# Shaping a minibinder against TsaE

The target is tRNA threonylcarbamoyladenosine biosynthesis protein TsaE, from Bacteria candidate phyla.

Target sequence: MTSVKNEIDMKALGERIGQTLRGGEVIELVGDVGAGKTTLVKGIGVGLGVGDDIQSPSFTISRIYDGRDGLQLHHYDFYRLSDAGVMSFELAESVGSGNGVTVVEWADTVRGILPADCVRISIQYTPQGDGRIVTVDAQGTDSHIAEVVV

Starting binder sequence: GFSLEPIFGGNGQFFFIIRRNGRKVSIYLDYNGEEVEEAFEEVREEYRDDPDIVREFKRELEAFAREVERRR

Modelled complex:
């Protein structure tokens, strides 16, 4: 786990994570509204070489971005959906992609589609409320992600 | 080019899939139609340099709104 003081440091952490990614990773982001999930994704995008601005979705459920080395960022946010509906199929295709890095916010309705051993990154407020604590639960071939978050 | 695909969910969900230059964006609307104008503004800003996409999205959004009215 690591402590993050502000938005700049959260994005920098995301960039370090993104620089390690190889394709095929599935990452669930866990945290309350305003915890910093989308800021972390923006950093991950920078580390993946995504040239486009990654935006916090409002009505957009998912976006796929081209990155470095033929990799893609597949970004999902299910906040607005009580039932994933047809987006379940789209997510399953992303998860099966060898060149895709799938990052999912608000995954409650789709947890059954995510690999049981997917990477889980939790963002929680510090006890003082002035920062964030980031924790990574990663197994096996995804340990490279956990090593960045120390 | 681009493609825009409207998808109706059987439970009142409505999705648009926009593909352009290898990029995909999926947009969700509740079929009650309350957020139609806000969704249009989001697409108009994102694709302001692609007037054909904005025009096609507006046409599909208007068709969605008519379908919502017909059902209720």
């Amino acid at each position: 786990m690591t402590s993050v003081k502000n938005e700049i440091d959260m994005k920098a952490l995301g960039e370090r994570i993104g620089q390690t990614l190889r394709g095929g990773e599935v990452i669930e982001l866990v945290g309350d509204v305003g915890a910093g999930k989308t800021t972390l994704v923006k950093g991950i995008g920078v580390g993946l070489g995504v040239g486009d601005d990654i935006q916090s979705p409002s009505f957009t459920i998912s976006r796929i971005y081209d990155g470095r080395d033929g990799l893609q960022l597949h970004h999902y946010d299910f906040y607005r959906l009580s039932d994933a509906g047809v987006m379940s199929f789209e997510l399953a295709e992303s998860v099966g992609s060898g060149n895709g890095v799938t990052v999912v916010e608000w995954a409650d309705t789709v947890r059954g589609i995510l690999p049981a051993d997917c990477v889980r990154i939790s963002i929680q407020y510090t006890p003082q409320g002035d920062g964030r604590i980031v924790t990574v639960d990663a197994q096996g071939t995804d340990s490279h992600i956990a090593e960045v978050v120390v | 080019g681009f493609s825009l695909e409207p998808i109706f969910g059987g439970n009142g969900q409505f999705f648009f899939i926009i593909r352009r230059n290898g990029r995909k964006v999926s947009i969700y609307l509740d079929y009650n139609g309350e957020e139609v104008e806000e969704a249009f503004e989001e697409v108009r800003e994102e694709y302001r340099d692609d007037p054909d996409i904005v025009r096609e999205f507006k046409r599909e959004l208007e068709a969605f709104a008519r379908e919502v009215e017909r059902r209720r």

Every structure and every effect on binding described here comes from computation, not from experiment.

## The binder's strands and helices

Are the binder swaps I7->L, Y28->E and E42->K bad news for binding?

Yes, predicted binding suffers, so the starting binder remains the working design. Strand 3 trades an aromatic ring for an acid, and a charge on helix 1 reverses. Neither binder can be placed reliably on the target, so no contact explains the loss.

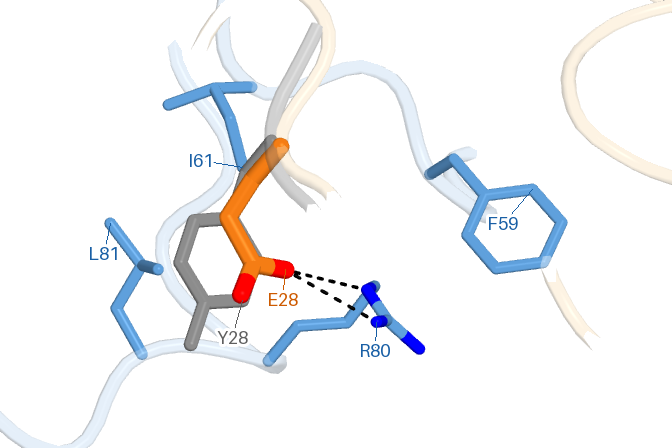
Binder swap Y28->E, with the old side chain gray, the new one orange, and target F59, I61, R80 and L81 blue. In every panel, a dashed line is a polar contact in that particular model; the discussion ignores those that don't recur across predictions.

How does a candidate with Q13->M, E37->L and I53->T fare against the working design?

It is predicted to fare worse. Two polar side chains turn hydrophobic, while helix 2 exchanges isoleucine for a smaller, polar residue. That could unsettle the binder's own fold, though its position on the target remains uncertain.

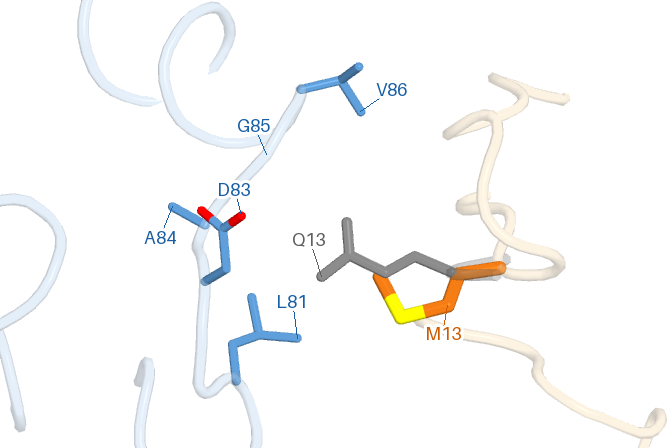
Binder swap Q13->M with target L81, D83 and V86.

Does the binder gain or lose affinity with S26->Y and A39->R?

It loses predicted affinity. Small side chains on strand 3 and helix 1 both become bulky. Crowding is a possible cause, but there are no trustworthy contacts to confirm it.

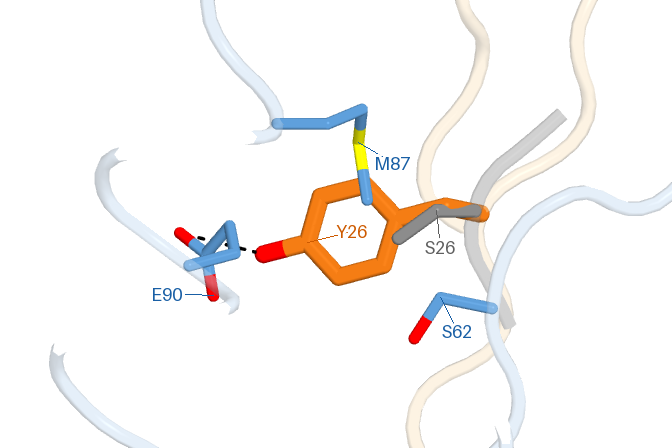
Binder swap S26->Y with target S62, M87 and E90.

Would Q13->S, F15->Y and E42->R compromise the binder's hold?

Yes, the modelled hold weakens. Strand 2 gets a shorter polar residue and a hydroxyl on its ring at position 15. Position 42 again turns positive in a losing candidate, although the accompanying swaps could be responsible.

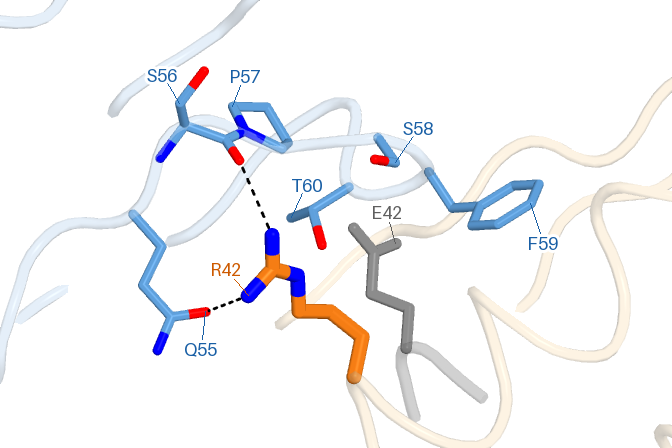
Binder swap E42->R with target P57, S58, F59 and T60.

## Strand 3 and helix 1

Were the binder to carry I27->L, Y28->W and E35->S, how would it fare?

Worse than the working design, by prediction. Leucine generally suits a strand less well than isoleucine, tryptophan needs more room than tyrosine, and serine removes a charge. Without a settled binding geometry, the cause stays open.

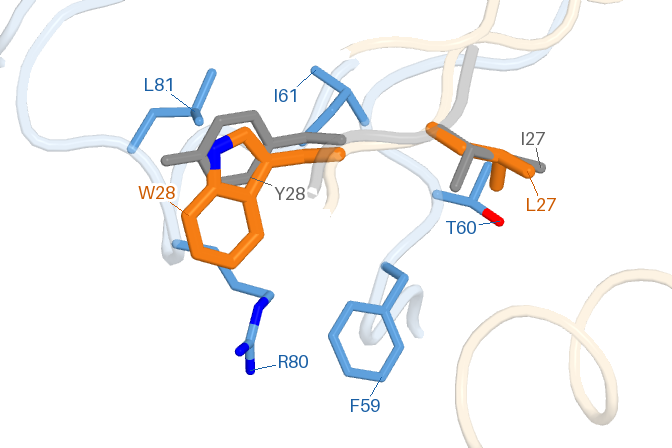
Binder swaps Y28->W and I27->L with target F59, T60, I61, R80 and L81.

Do N21->K and Y28->L spell trouble for binding?

Yes, computed binding declines. A binder loop gains a positive charge, while position 28 stays hydrophobic but gives up its ring and hydroxyl. The complex is too uncertain to show which change matters.

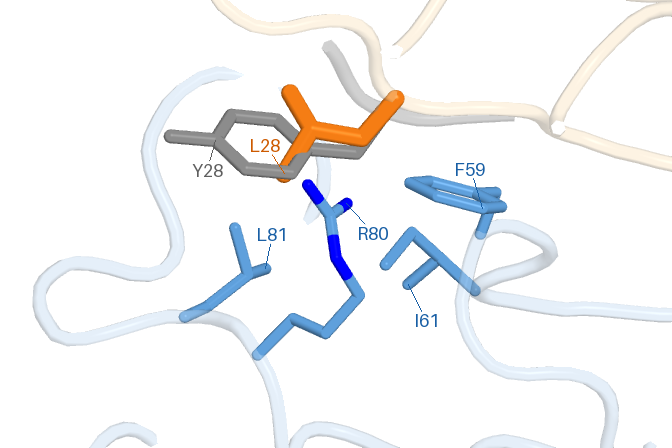
Binder swap Y28->L with target F59, I61, R80 and L81.

How does the candidate with E35->W and E38->N compare with the working design?

It comes out worse in the prediction. Helix 1 loses two acids about a turn apart and gains a large ring. That face may benefit from negative charge, though neither model offers dependable contacts as evidence.

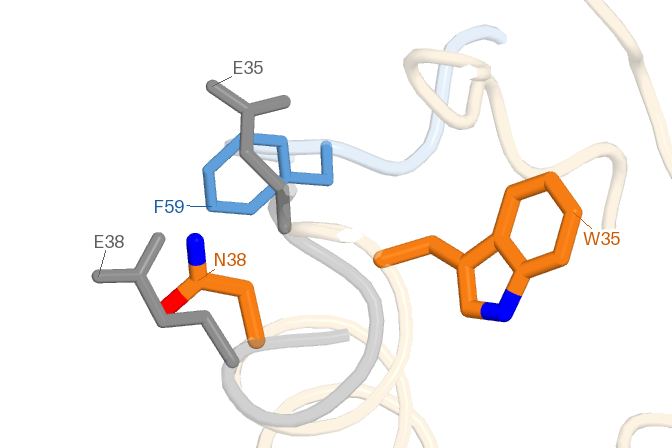
Binder swaps E35->W and E38->N with target F59, the old binder overlaid on the new pose.

Is affinity gained or lost with S26->Y, Y28->W and E38->R?

Predicted affinity is lost. Alternate residues of a strand point the same way, so this puts two large rings side by side on the binder. Their bulk or the charge reversal on helix 1 could be costly.

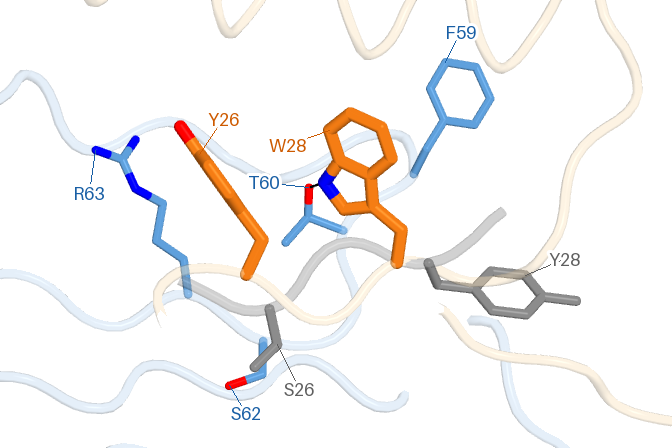
Binder swaps S26->Y and Y28->W with target F59, T60, S62 and R63, the old binder overlaid on the new pose.

Are Q13->N, E42->N and E46->Y likely to loosen the binder's grip?

Yes, a looser grip is expected. The amide at position 13 shortens, and helix 1 loses another pair of acids. Removing its negative charge keeps coinciding with losses, but no candidate isolates that effect.

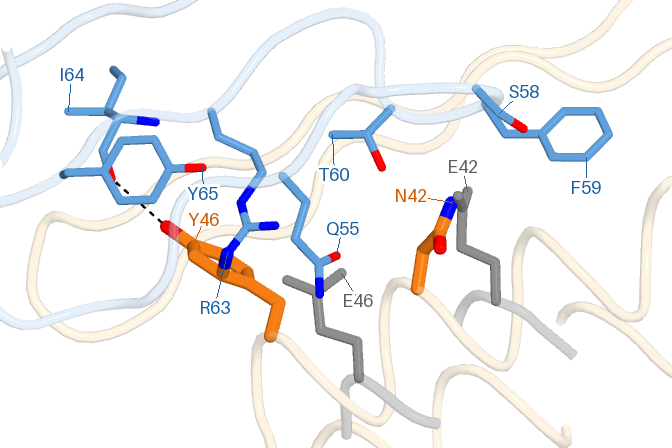
Binder swaps E42->N and E46->Y with target S58, F59, T60 and R63.

If the binder carried K24->H, V25->I and Y28->F, how would it compare?

It would be expected to do worse. These strand 3 swaps look mild: a mostly neutral ring replaces a positive charge, valine grows by a carbon, and tyrosine sheds its hydroxyl. The unresolved interface offers no explanation.

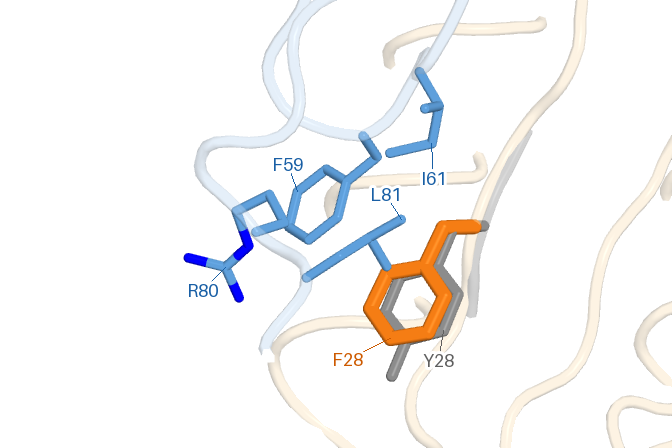
Binder swap Y28->F with target F59, I61, R80 and L81.

Is pairing K24->R with E35->T bad news?

Yes, modelled binding drops. Arginine keeps the positive charge in a different shape, while threonine removes an acid and is less comfortable in a helix. Either could matter, since the docking remains uncertain.

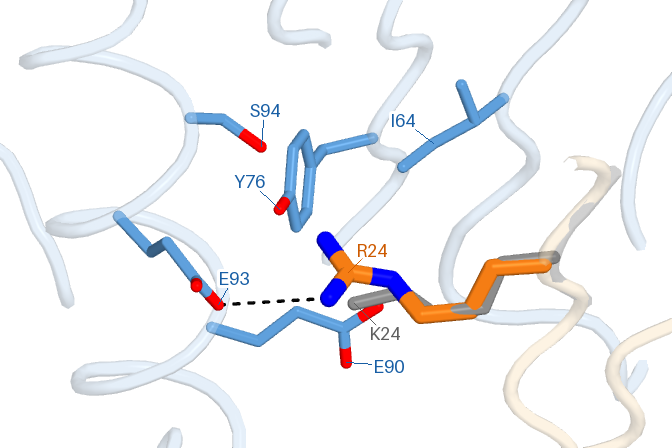
Binder swap K24->R with target I64, E90 and E93.

How does a candidate with S26->L and Y28->L measure up?

It is predicted to fare about equally, and the working design stays unchanged. Y28->L also appears in the losing candidate with N21->K, so its companion seems to matter. Neighbouring leucines might form a tolerable hydrophobic patch, but no reliable contacts show this.

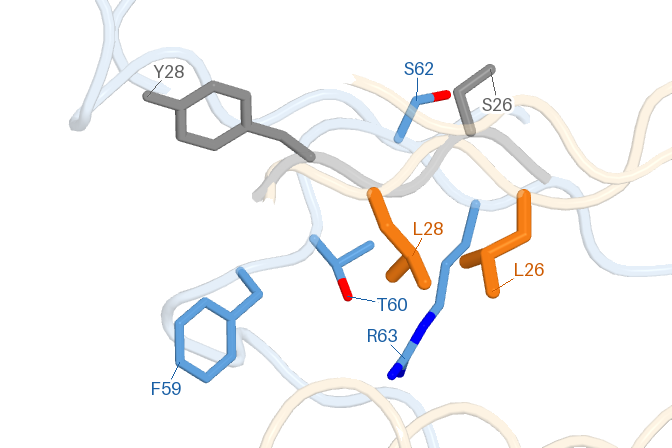
Binder swaps S26->L and Y28->L with target F59, T60, S62 and R63, the old binder overlaid on the new pose.

## The binder's sheet and its loops

Do P6->F, N21->D and D30->R raise or lower affinity?

They lower predicted affinity. Strand 1 exchanges proline for an aromatic residue, a loop gains an acid, and a strand 3 charge turns positive. With no firm placement on the target, the loss cannot be traced to a contact.

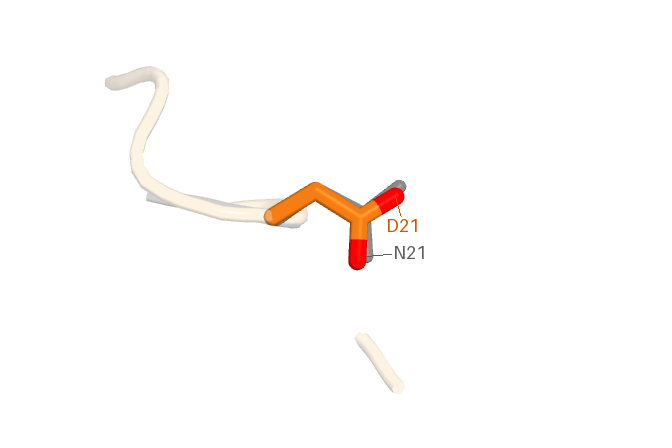
Binder swap N21->D, with no target residue near enough to draw.

Would Q13->N and E35->L weaken the hold on the target?

Yes, the computed hold weakens. Asparagine keeps the amide with less reach, and leucine removes a charge. Because leucine suits helices, poor helix formation seems an unlikely explanation here.

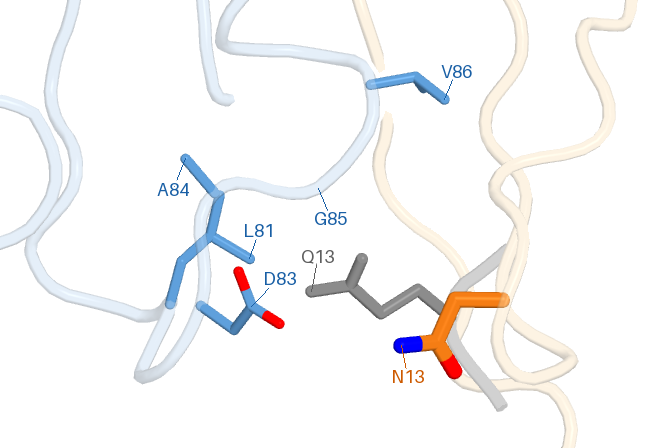
Binder swap Q13->N with target L81, D83 and V86.

Were Q13->Y, G22->H and E35->D introduced, how would the binder do?

Worse, according to the model. Aspartate preserves the charge at position 35 on a shorter arm, while replacing glycine may strain a binder loop. The new ring at position 13 is another suspect, and the uncertain complex cannot separate them.

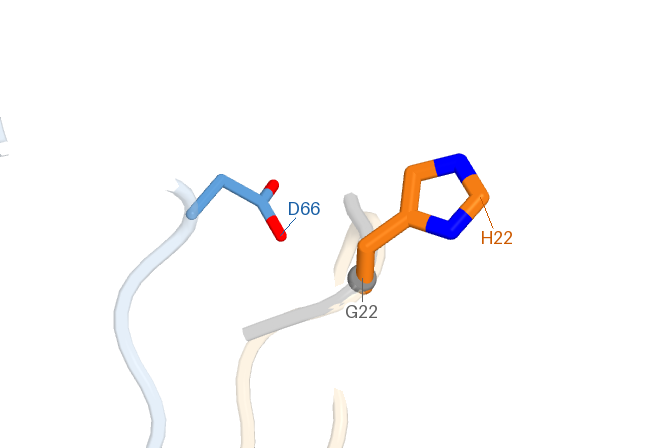
Binder swap G22->H with target D66.

Do Y28->M and E35->Q hurt binding?

Yes, binding is predicted to suffer. A flexible chain replaces the flat ring, and a neutral amide replaces an acid of similar size. The ring or the charge may be useful, though no dependable contacts establish either role.

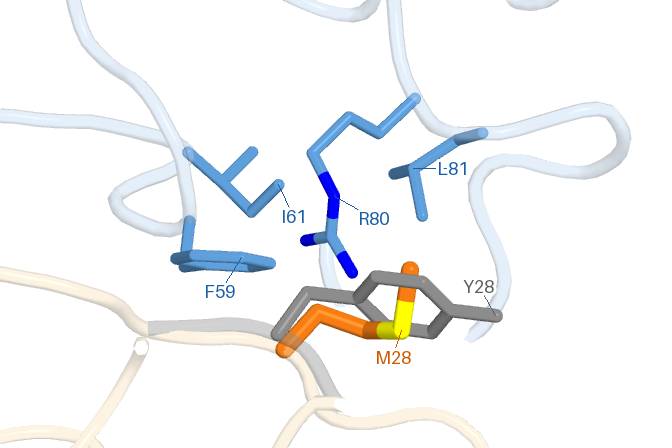
Binder swap Y28->M with target F59, I61, R80 and L81.

How does the candidate with G9->E and R19->Y fare against the working design?

It is predicted to fare far better and becomes the working design. The binder now takes up a well-defined position on the target. On strand 1, its E9 rests against target G85 and hydrogen bonds to the backbone of target V86. Binder Y19, on strand 2, makes no consistent target contact.

Glycine has no side chain to offer, whereas glutamate can accept a hydrogen bond from an exposed backbone amide, so E9 plausibly acts as an anchor. The swaps arrive together, however, and Y19 could help indirectly through the binder's sheet.

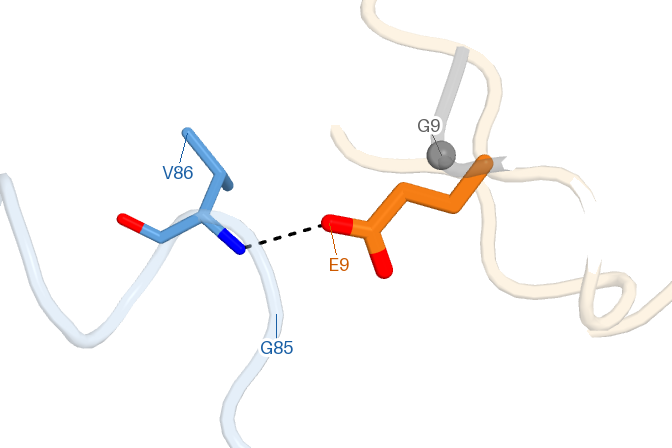
Binder swap G9->E with target G85 and V86.

Does this working design gain or lose affinity with E9->G, Q13->E and V25->I?

It loses a great deal of predicted affinity, and the swaps are dropped. Beforehand, binder E9 engages target G85 and V86. Binder Q13 lies against target D83 and hydrogen bonds to its backbone and to target S82, while binder V25 pairs backbone to backbone with target I64. Afterwards, the binder can no longer be placed reliably.

The result fits an anchoring role for E9, and the retained Y19 does not rescue this candidate. Yet an acid at position 13 might also repel target D83, and isoleucine might disturb the strand pairing, so no single swap takes the blame.

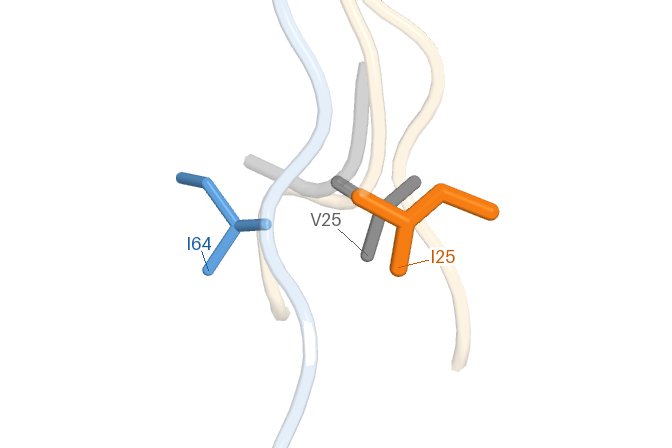
Binder swap V25->I with target I64.

Would P6->F, Q13->M and D30->V compromise the binder's hold?

No, the predicted hold tightens greatly, and all three swaps join the working design. Binder M13 gives up glutamine's hydrogen bonds to target S82 and D83, stays against D83 and adds contact with target L81. Binder V30 just grazes target F59, where D30 had no lasting contact. Position 6 has no steady partner on the target before or after. Elsewhere, binder Y31 settles against target R80, and binder F15 loses contact with target I61.

Methionine's flexible, nonpolar chain plausibly suits target L81, while phenylalanine and valine favor strands more than proline and aspartate do. Both Q13->M and P6->F also occur in earlier losing candidates, with other companions and without E9 or Y19, so any benefit appears to depend on context.

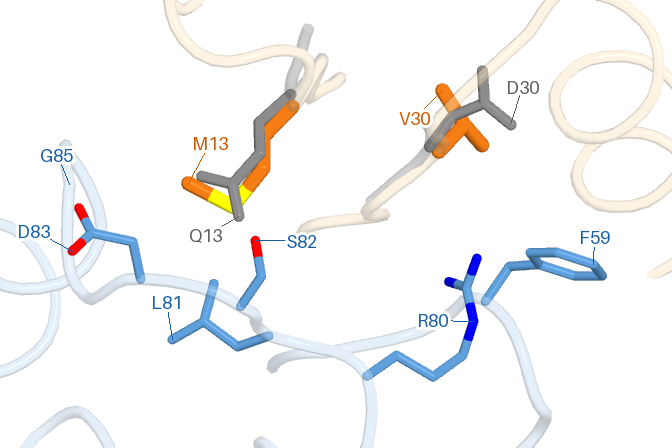
Binder swaps Q13->M and D30->V with target F59, R80, L81, S82 and D83.

## The whole interface

The best design carries P6->F, G9->E, Q13->M, R19->Y and D30->V, and is predicted to bind far better than the start.

Final binder sequence: GFSLEFIFEGNGMFFFIIYRNGRKVSIYLVYNGEEVEEAFEEVREEYRDDPDIVREFKRELEAFAREVERRR

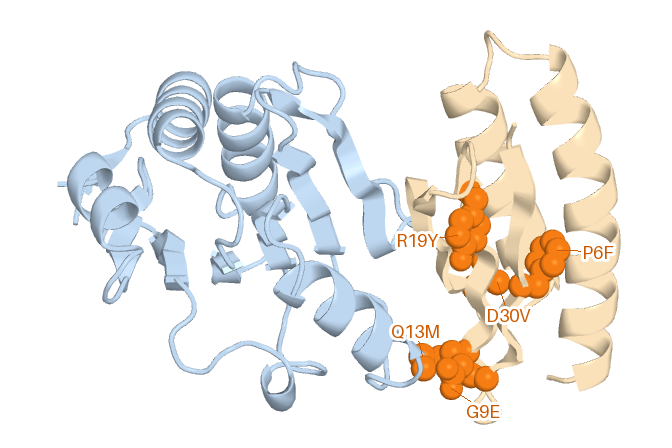
The final complex, with the target pale blue, the binder pale orange and side chains that differ from the start as orange spheres.

The predictions favor a binder that pairs a strand with the target. Binder V25, I27 and L29 make backbone hydrogen bonds along target F59, I61, S62 and I64, so strand-compatible residues belong here. Hydrophobic side chains at binder I7, M13, F15, I27 and L29 together cover target I61, L81, V86 and M87. Beside them, binder E9 hydrogen bonds to the backbone of target V86, and binder Y31 to target R80 and S82.

Target F59 is surrounded by the binder's aromatic Y28, small A39, and E35, E38 and E42, with E42 also hydrogen bonding to that target loop. Complementary charges complete the site: binder R23 pairs with target D66, binder K24 with target E90 and E93, binder E35 with target R80, and binder E46 with target R63.

The predictions favor keeping E9 and M13 with their accompanying swaps. They argue against removing the contacting acids of helix 1, putting a large ring at binder position 26 or placing an acid beside target D83, and no candidate that replaces Y28 brings a gain. Each caution is an inference from swaps made in combination.